Engineer: The target is a flavodoxin domain-containing protein from Chloroflexota.

Target sequence: MAQNVLVVYGTSSGSTAEVAQTIAQELQAAGAVVETRPLAQVTDLAAYDLVIIGAPMILGWQRSATNFVAKHQQALSGKRVALFMTCYSLTKADEGGVMGIPVVLDPARATAPKNPAHLSRTEKYALPSAYLGPVLKKAPQVKPVSVAFFGGKVDYSKLNPLAWLFVKLAIRAKAGDFRNWEAIKAWARGLLV

Starting binder: MFKELKEKGFTLFEIIAIAMYEAIKGGEEYDPDEKFEDILDEIENWDEETSEKLNDFFFYLLDLFEEEGFDPEDKDDVLKALDKALELLKERR

Computed backbone of the complex, before any changes:
């Protein structure tokens, strides 16, 4: 039987929606039956064997994504779940996973801390454990089979005022497209059983 | 305070800039229309010590969004978080 996959996404600028669409295309090419929907359009998860949920990570994972996982955690607990975050900063740390959850870091984006014994606040903010921990705390029934952290697209013209100031002044991210399509596609293919 | 500025027609960008000034400079009166371009130029040229205070302010905001369940994409939640972050910083001074 073909796997029934839902790819659910949140997006602010559209760039994360494009990641979700690419994931869906890879899974369809591998023989899955895939639906791709924005978070707000999904109310029933019963039909799906695998649910993939992705959204931007700037000032916390997009709140609609966290709320979706928390709201549906009972239904999700009986399914294979994968999460992805598009982020502007990613601190490379050998954490052995996050609370027992396997994590995948985009090698093109992950940056080793300047001093591994004394991480800066900005480096701590961008740890996979810092990104994922609050989500799992709000949805303790959900045990993802994989969580991926990909580079995002930095377009200052599409950031809300608080995010603009944070990314510009605290993160100091360069504008550009940092999405690693090879890593995204490889991760997607690895999710099928 | 910042909710009142929104009612007077200040943009969210201007209100956040005022909050950043309050967090770093403390108690300064200003008209954002008269200093807004100067504020951005000044912030981009802050020395390392002053930039660290700005980072402290952002990370207080991040903690508030998580602790209080505030949504950083919700304008009213941002205003509440700004007020709380300034109160906490003033108490530590």
């Amino acid at each position: 039987m073909a796997q029934n996959v839902l790819v659910v996404y949140g997006t602010s600028s559209g760039s994360t929606a494009e990641v979700a669409q690419t994931i869906a295309q890879e899974l369809q090419a591998a023989g899955a039956v895939v639906e791709t929907r924005p978070l707000a359009q999904v109310t029933d998860l019963a039909a799906y064997d695998l649910v993939i949920i992705g959204a931007p990570m700037i000032l916390g994972w997009q709140r609609s994504a966290t709320n979706f996982v928390a709201k549906h955690q009972q239904a999700l607990s009986g399914k294979r779940v994968a999460l992805f975050m598009t982020c502007y900063s990613l601190t490379k740390a050998d954490e052995g996973g996050v609370m027992g959850i396997p994590v995948v870091l985009d090698p093109a984006r992950a940056t080793a801390p300047k001093n591994p014994a004394h991480l800066s606040r900005t480096e701590k903010y961008a740890l996979p454990s810092a990104y994922l921990g609050p989500v799992l705390k709000k949805a303790p029934q959900v045990k993802p089979v994989s969580v991926a952290f990909f580079g995002g697209k930095v377009d200052y013209s599409k950031l809300n005022p608080l995010a603009w100031l944070f990314v510009k002044l605290a993160i100091r991210a360069k504008a550009g497209d940092f999405r690693n399509w090879e890593a995204i596609k490889a991760w997607a293919r690895g999710l099928l059983v | 305070m910042f909710k009142e500025l929104k009612e007077k027609g200040f943009t969210l960008f201007e209100i956040i800039a005022i909050a950043m000034y309050e967090a770093i400079k403390g108690g300064e009166e200003y008209d954002p229309d008269e200093k807004f371009e100067d504020i951005l130029d000044e912030i981009e040229n802050w020395d390392e010590e002053t930039s660290e205070k700005l980072n402290d302010f952002f990370f207080y905001l991040l903690d508030l969004f998580e602790e209080e369940g505030f949504d950083p994409e919700d304008k009213d939640d941002v205003l509440k978080a700004l007020d709380k972050a300034l109160e906490l910083l003033k108490e530590r001074r």

Analyst: The structures and the effect of every change are computed predictions, not measurements.

Engineer: The first design is F59→W, in binder helix 4, where the phenylalanine rests against target R121, T122 and Y125. What happens?

Analyst: Predicted affinity decreases. The tryptophan keeps target T122 and Y125, trades R121 for F166, and the binder shifts. The larger ring may not fit the original arrangement.

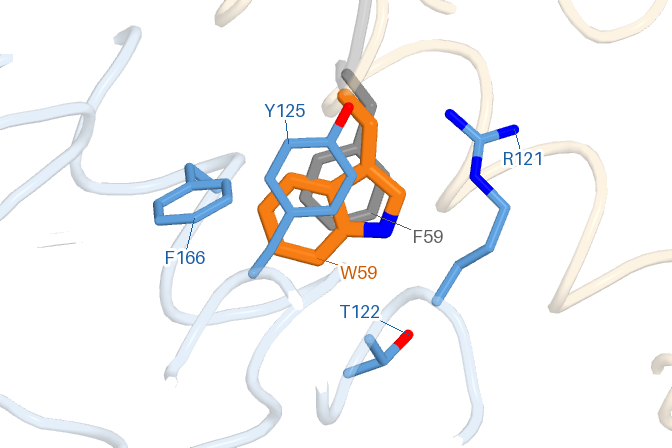
F59→W near target R121, T122, Y125 and F166, with the old side chain gray, the new one orange and target residues blue. The close-ups each come from a single predicted structure, whose polar contacts are dashed; the text counts only contacts that most of the models share.

Engineer: How about F59→E, putting an acid in that same spot by target R121, T122 and Y125?

Analyst: That is a large predicted loss, and the binder has no reliable placement. An acid might seem a match for target R121, but it probably cannot replace the ring's nonpolar surface and is costly to bury.

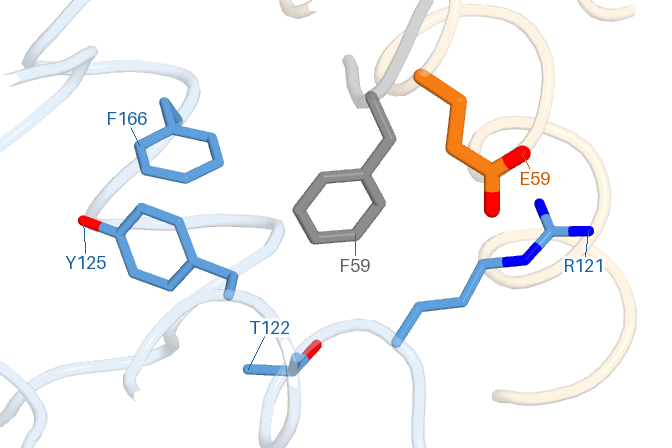
F59→E laid onto the parent's pose, near target R121, T122, Y125 and F166.

Engineer: Next come L12→K, F13→L, F58→L and P72→H together. Binder L12 touches target P161; F13 touches P161, W164 and L165; F58 touches L165, F166 and A170; and P72 meets target L59.

Analyst: The set is predicted to be very harmful, and the complex is too uncertain to read contacts from. Altering so many nonpolar contacts at once may weaken the whole face, but no single change can be blamed.

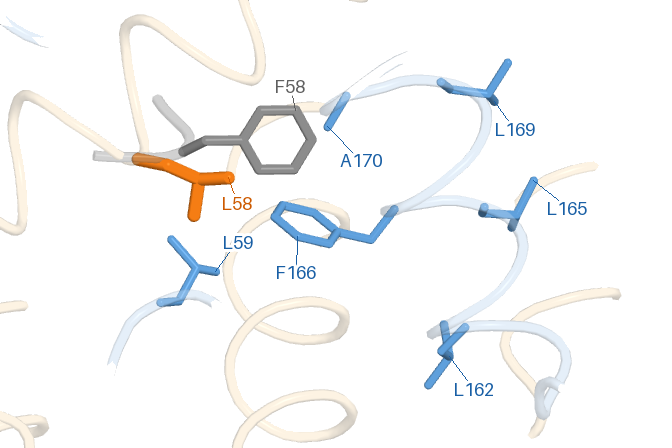
F58→L near target L59, L162, L165, F166, L169 and A170.

Engineer: What about I43→L with F70→M? Binder I43, in helix 3, lies against target L169, and F70, in a loop, only grazes target R63.

Analyst: Predicted affinity is about unchanged. The leucine still meets target L169, as suits a swap between similar side chains, and M70 makes a backbone hydrogen bond to target R63. Contacts around target P161 and W164 rearrange with no net benefit, so the starting binder remains the parent.

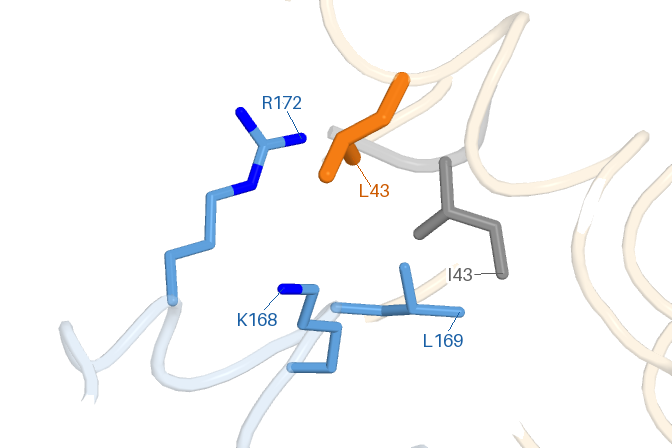
I43→L near target K168, L169 and R172, with the old binder laid onto the new pose.

Engineer: Now M20→L, in binder helix 2. The methionine contacts target L165.

Analyst: This gives a predicted gain and becomes the parent. The leucine reaches target P161 and L162 as well as L165, so its branched shape probably fits that nonpolar helix face better. Binder A23, Y30 and P32 take over from L12 and F13 at target P161 and W164. Similar rearrangements appear in earlier designs without a gain, so that alone is unlikely to be the reason.

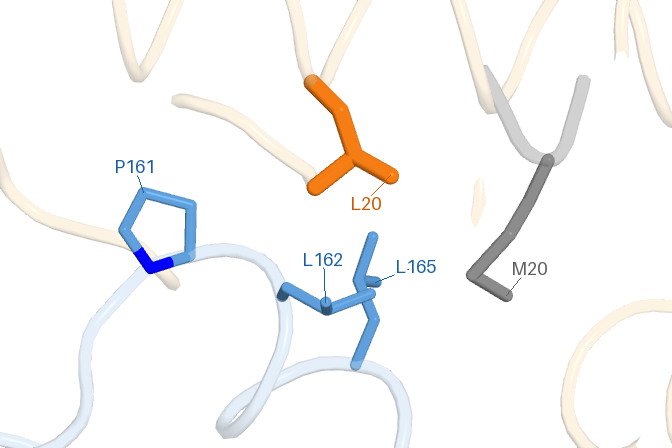
M20→L near target P161, L162 and L165, with the old binder laid onto the new pose.

Engineer: Take L20→K with A23→D. Binder L20 covers target P161, L162 and L165, and A23 sits against P161.

Analyst: Predicted affinity decreases sharply. Neither new residue holds a contact, and binder Y30 and F36 also lose their grip on that patch. The likely cause is that proline and leucines offer charged side chains nothing to pair with, though the two changes cannot be separated.

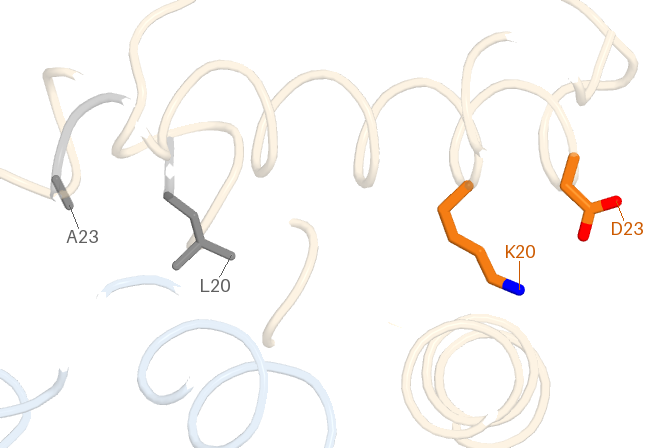
L20→K and A23→D, with the old binder laid onto the new pose.

Engineer: And R92→K? That arginine is near the end of binder helix 5 and has no lasting contact with the target.

Analyst: It is predicted to be harmless, with no benefit either, so the parent stays. The lysine also stays off the target and preserves the charge.

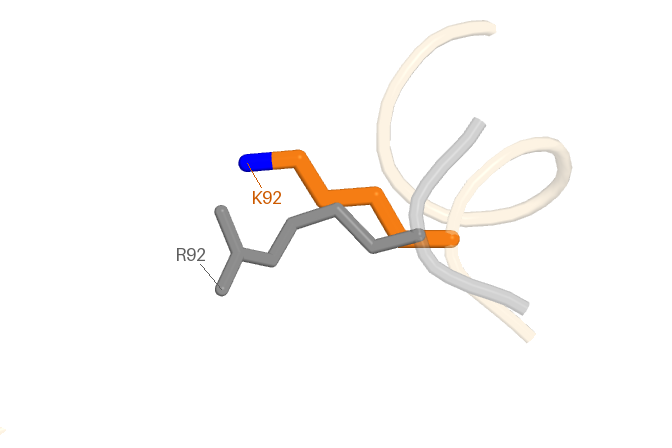
R92→K on the binder.

Engineer: Then F58→L with F65→Y, both in helix 4. Binder F58 nestles among target L165, F166, L169 and A170, while F65 leans on L162.

Analyst: The pair brings a large predicted loss. Binder L58 keeps the other contacts but loses target F166, and Y65 still meets L162. Losing the contact between aromatic rings may matter, as may adding a hydroxyl in nonpolar surroundings.

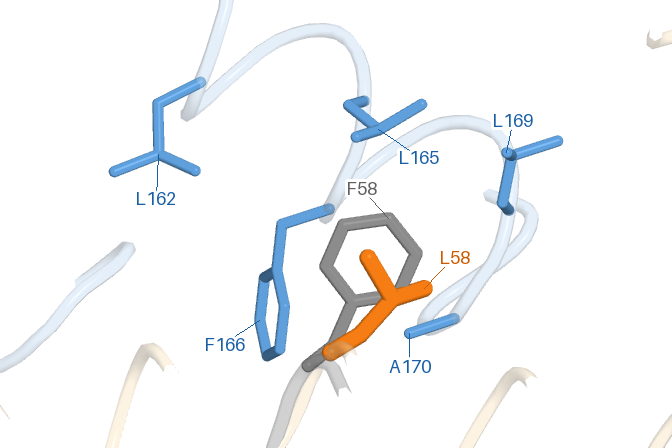
F58→L near target L162, L165, F166, L169 and A170.

Engineer: What do F59→M and P72→E do? In this parent, binder F59 touches target R121, T122, Y125 and F166, and the loop residue P72 touches target L59 and R63.

Analyst: Together they are predicted to be very harmful. The methionine retains only target Y125 and F166, and the glutamate just brushes Q62, R63 and N160. Binder E66 gains a salt bridge to target R63, while D71 loses its contact there. Thinner packing at position 59 or a loop loosened by losing proline could each contribute.

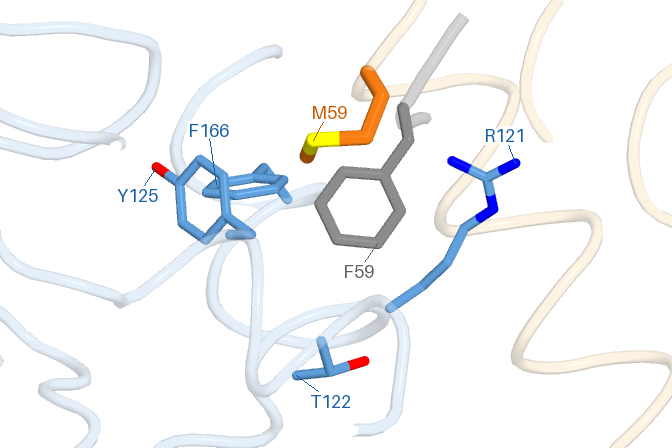
F59→M near target R121, T122, Y125 and F166.

Engineer: Consider F58→A alone, at the ring that sits among target L165, F166, L169 and A170.

Analyst: Predicted affinity decreases. The alanine hardly reaches target F166 and A170, and binder F36 loses target P161 and L165. Binder N55 and F59 pick up target A170, but apparently cannot make up for the missing ring. Since this change stands alone, it suggests that position 58 needs bulk.

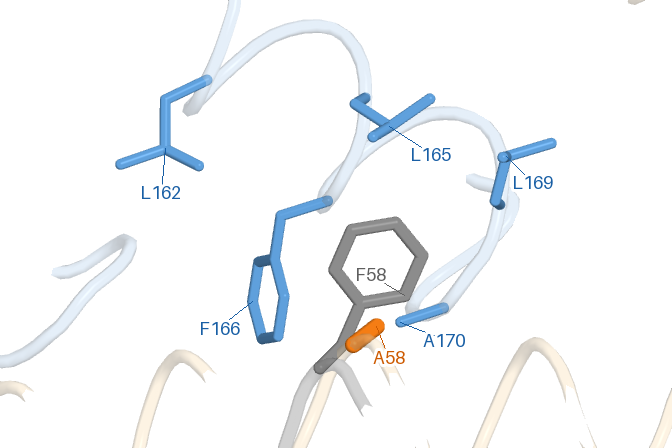
F58→A near target L162, L165, F166, L169 and A170.

Engineer: Next is F36→Y with D71→S. Binder F36, in helix 3, contacts target P161, W164 and L165, and D71 lies against target R63.

Analyst: The result is a large predicted loss. The tyrosine has no stable contact. The serine still touches target R63, but nearby binder E73 loses its hydrogen bonds to target S12 and Q62. The hydroxyl may be unwelcome on the nonpolar patch, or the loop may depend on the aspartate.

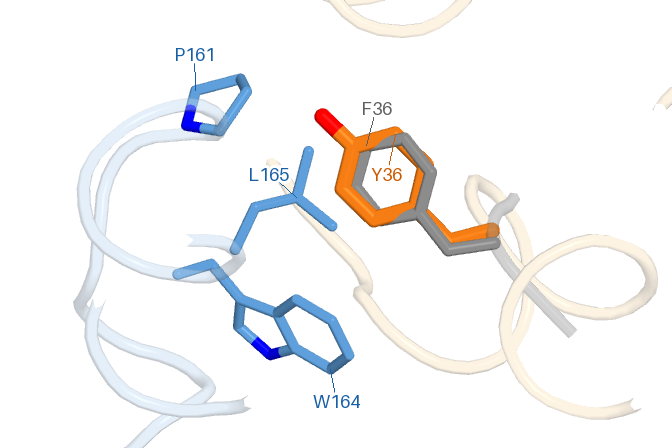
F36→Y near target P161, W164 and L165.

Engineer: How do P32→T, F36→Q, L40→A and E73→D fare? Binder P32 touches target W164, F36 touches P161, W164 and L165, and L40 touches W164 and K168. Binder E73 hydrogen-bonds to target S12 and Q62.

Analyst: They are predicted to be harmful. Binder T32 and Q36 come off the target, A40 keeps only W164, and the shorter D73 bonds to target N160 instead. Stripping nonpolar surface from around target W164 is a plausible cause, though the loop change may share in it.

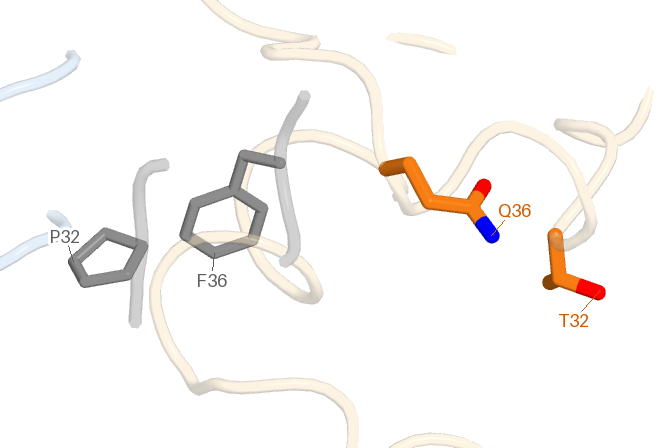
F36→Q and P32→T, with the old binder laid onto the new pose.

Engineer: What of E44→D, in binder helix 3? The glutamate makes no persistent target contact.

Analyst: Predicted affinity holds about level, and the parent is kept. The aspartate carries the same charge and makes no contact either, so the interface presumably sees little difference.

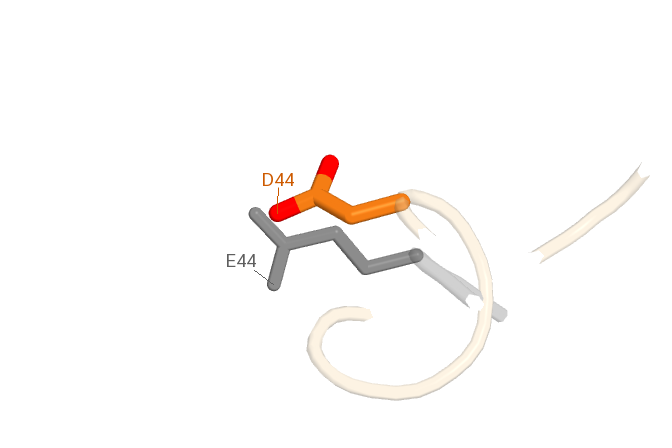
E44→D on the binder.

Engineer: Now E37→A, N55→M, F59→M and L62→F. Binder E37 is off the interface, and N55 skims target T122, L169 and A170. Binder F59 touches target R121, T122, Y125 and F166, and L62 touches target L59, Y125 and F166.

Analyst: Predicted affinity increases, and all four changes enter the parent. Binder M55 spreads across target R121, T122, Y125, F166 and A170, while M59 keeps Y125 and F166. Binder F62 lies on target L59 and G60, and A37 stays clear. Binder E52 also gains hydrogen bonds to target T122 and the R121 backbone.

Engineer: F59→M was also in a design with a large predicted loss. How does that fit?

Analyst: Its companions differ. Here P72 is intact, and M55 covers target R121 and T122, which M59 gives up. The methionines may fill the site jointly, but no change in this set is isolated.

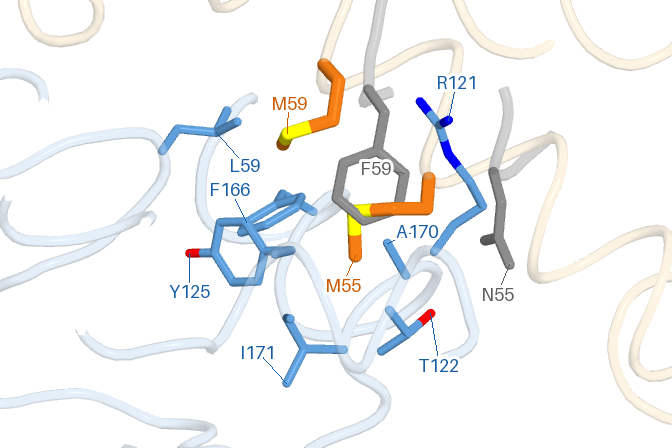
N55→M and F59→M near target L59, R121, T122, Y125, F166, A170 and I171.

Engineer: Then L61→T with F62→N. Binder L61 has only a glancing contact with target L162, and F62 rests on target L59 and G60.

Analyst: That makes for a large predicted loss. The asparagine touches target L59 and hydrogen-bonds to its backbone, but loses G60, and the threonine makes no contact. Binder M55 and M59 lose target A170 and F166, respectively. The hydrogen bond probably cannot repay the lost nonpolar packing, and both new residues are less suited to a helix.

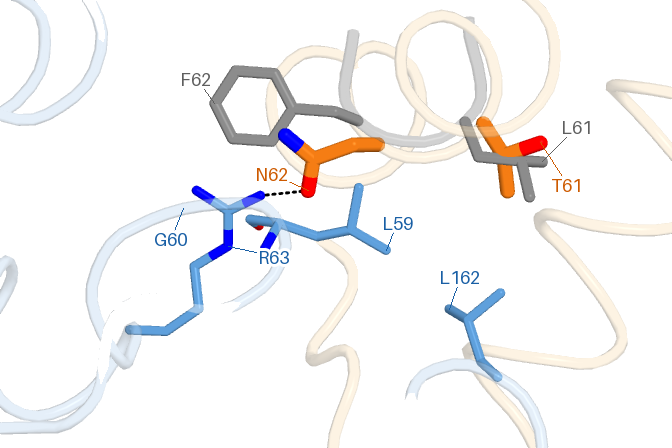
F62→N and L61→T near target L59, G60, R63 and L162.

Engineer: What about D33→E with I43→A, both in helix 3? Binder D33 scarcely reaches target W164, and I43 sits against target L169.

Analyst: The pair is predicted to be helpful and is carried forward. The longer E33 lies against target W164, and A43 still touches L169. Binder L40 gains target L169 while losing K168, L54 gains A170, and E52 forms a salt bridge with R121 while losing its bond to T122. Alanine may let the helices settle closer, or glutamate's reach may be what helps.

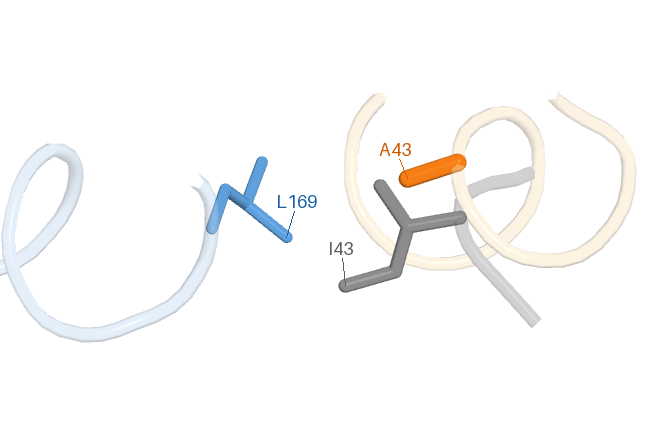
I43→A near target L169.

Engineer: Which design is best overall?

Analyst: That one, with a large predicted gain over the start and a confidently modelled interface. It carries M20→L, D33→E, E37→A, I43→A, N55→M, F59→M and L62→F.

Final binder: MFKELKEKGFTLFEIIAIALYEAIKGGEEYDPEEKFADILDEAENWDEETSEKLMDFFMYLFDLFEEEGFDPEDKDDVLKALDKALELLKERR

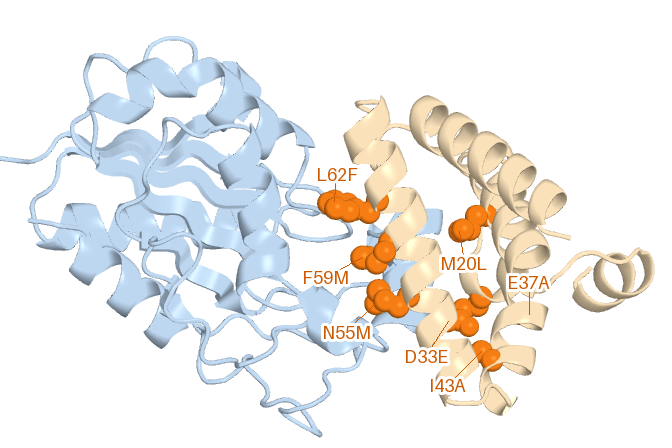
The whole final complex, with the target pale blue, the binder pale orange and side chains that differ from the start as orange spheres.

Engineer: So what does this target want from a binder?

Analyst: The predictions favor broad nonpolar cover of the target helix carrying P161, L162, W164, L165, F166, L169 and A170. That means leucine at binder position 20 and a bulky ring at 58, the best-isolated preferences, supported by A23, P32, F36, L40 and F65. Position 43 can be small, at least alongside E33.

Around target T122, Y125, F166 and L59, they favor methionines at binder 55 and 59 with phenylalanine at 62, taken as a set. Acids suit the edges: binder E52 and D56 at target R121, E66 at R63 and K138, and E73 at S12 and Q62.

They disfavor tryptophan or glutamate at binder 59 and alanine at 58. With less certainty, because those changes come in groups, they argue against charges at 20 and 23, polar groups at 36 and 62, and disturbing the loop from 71 to 73. Conservative swaps away from the interface, at 44 and 92, make little predicted difference.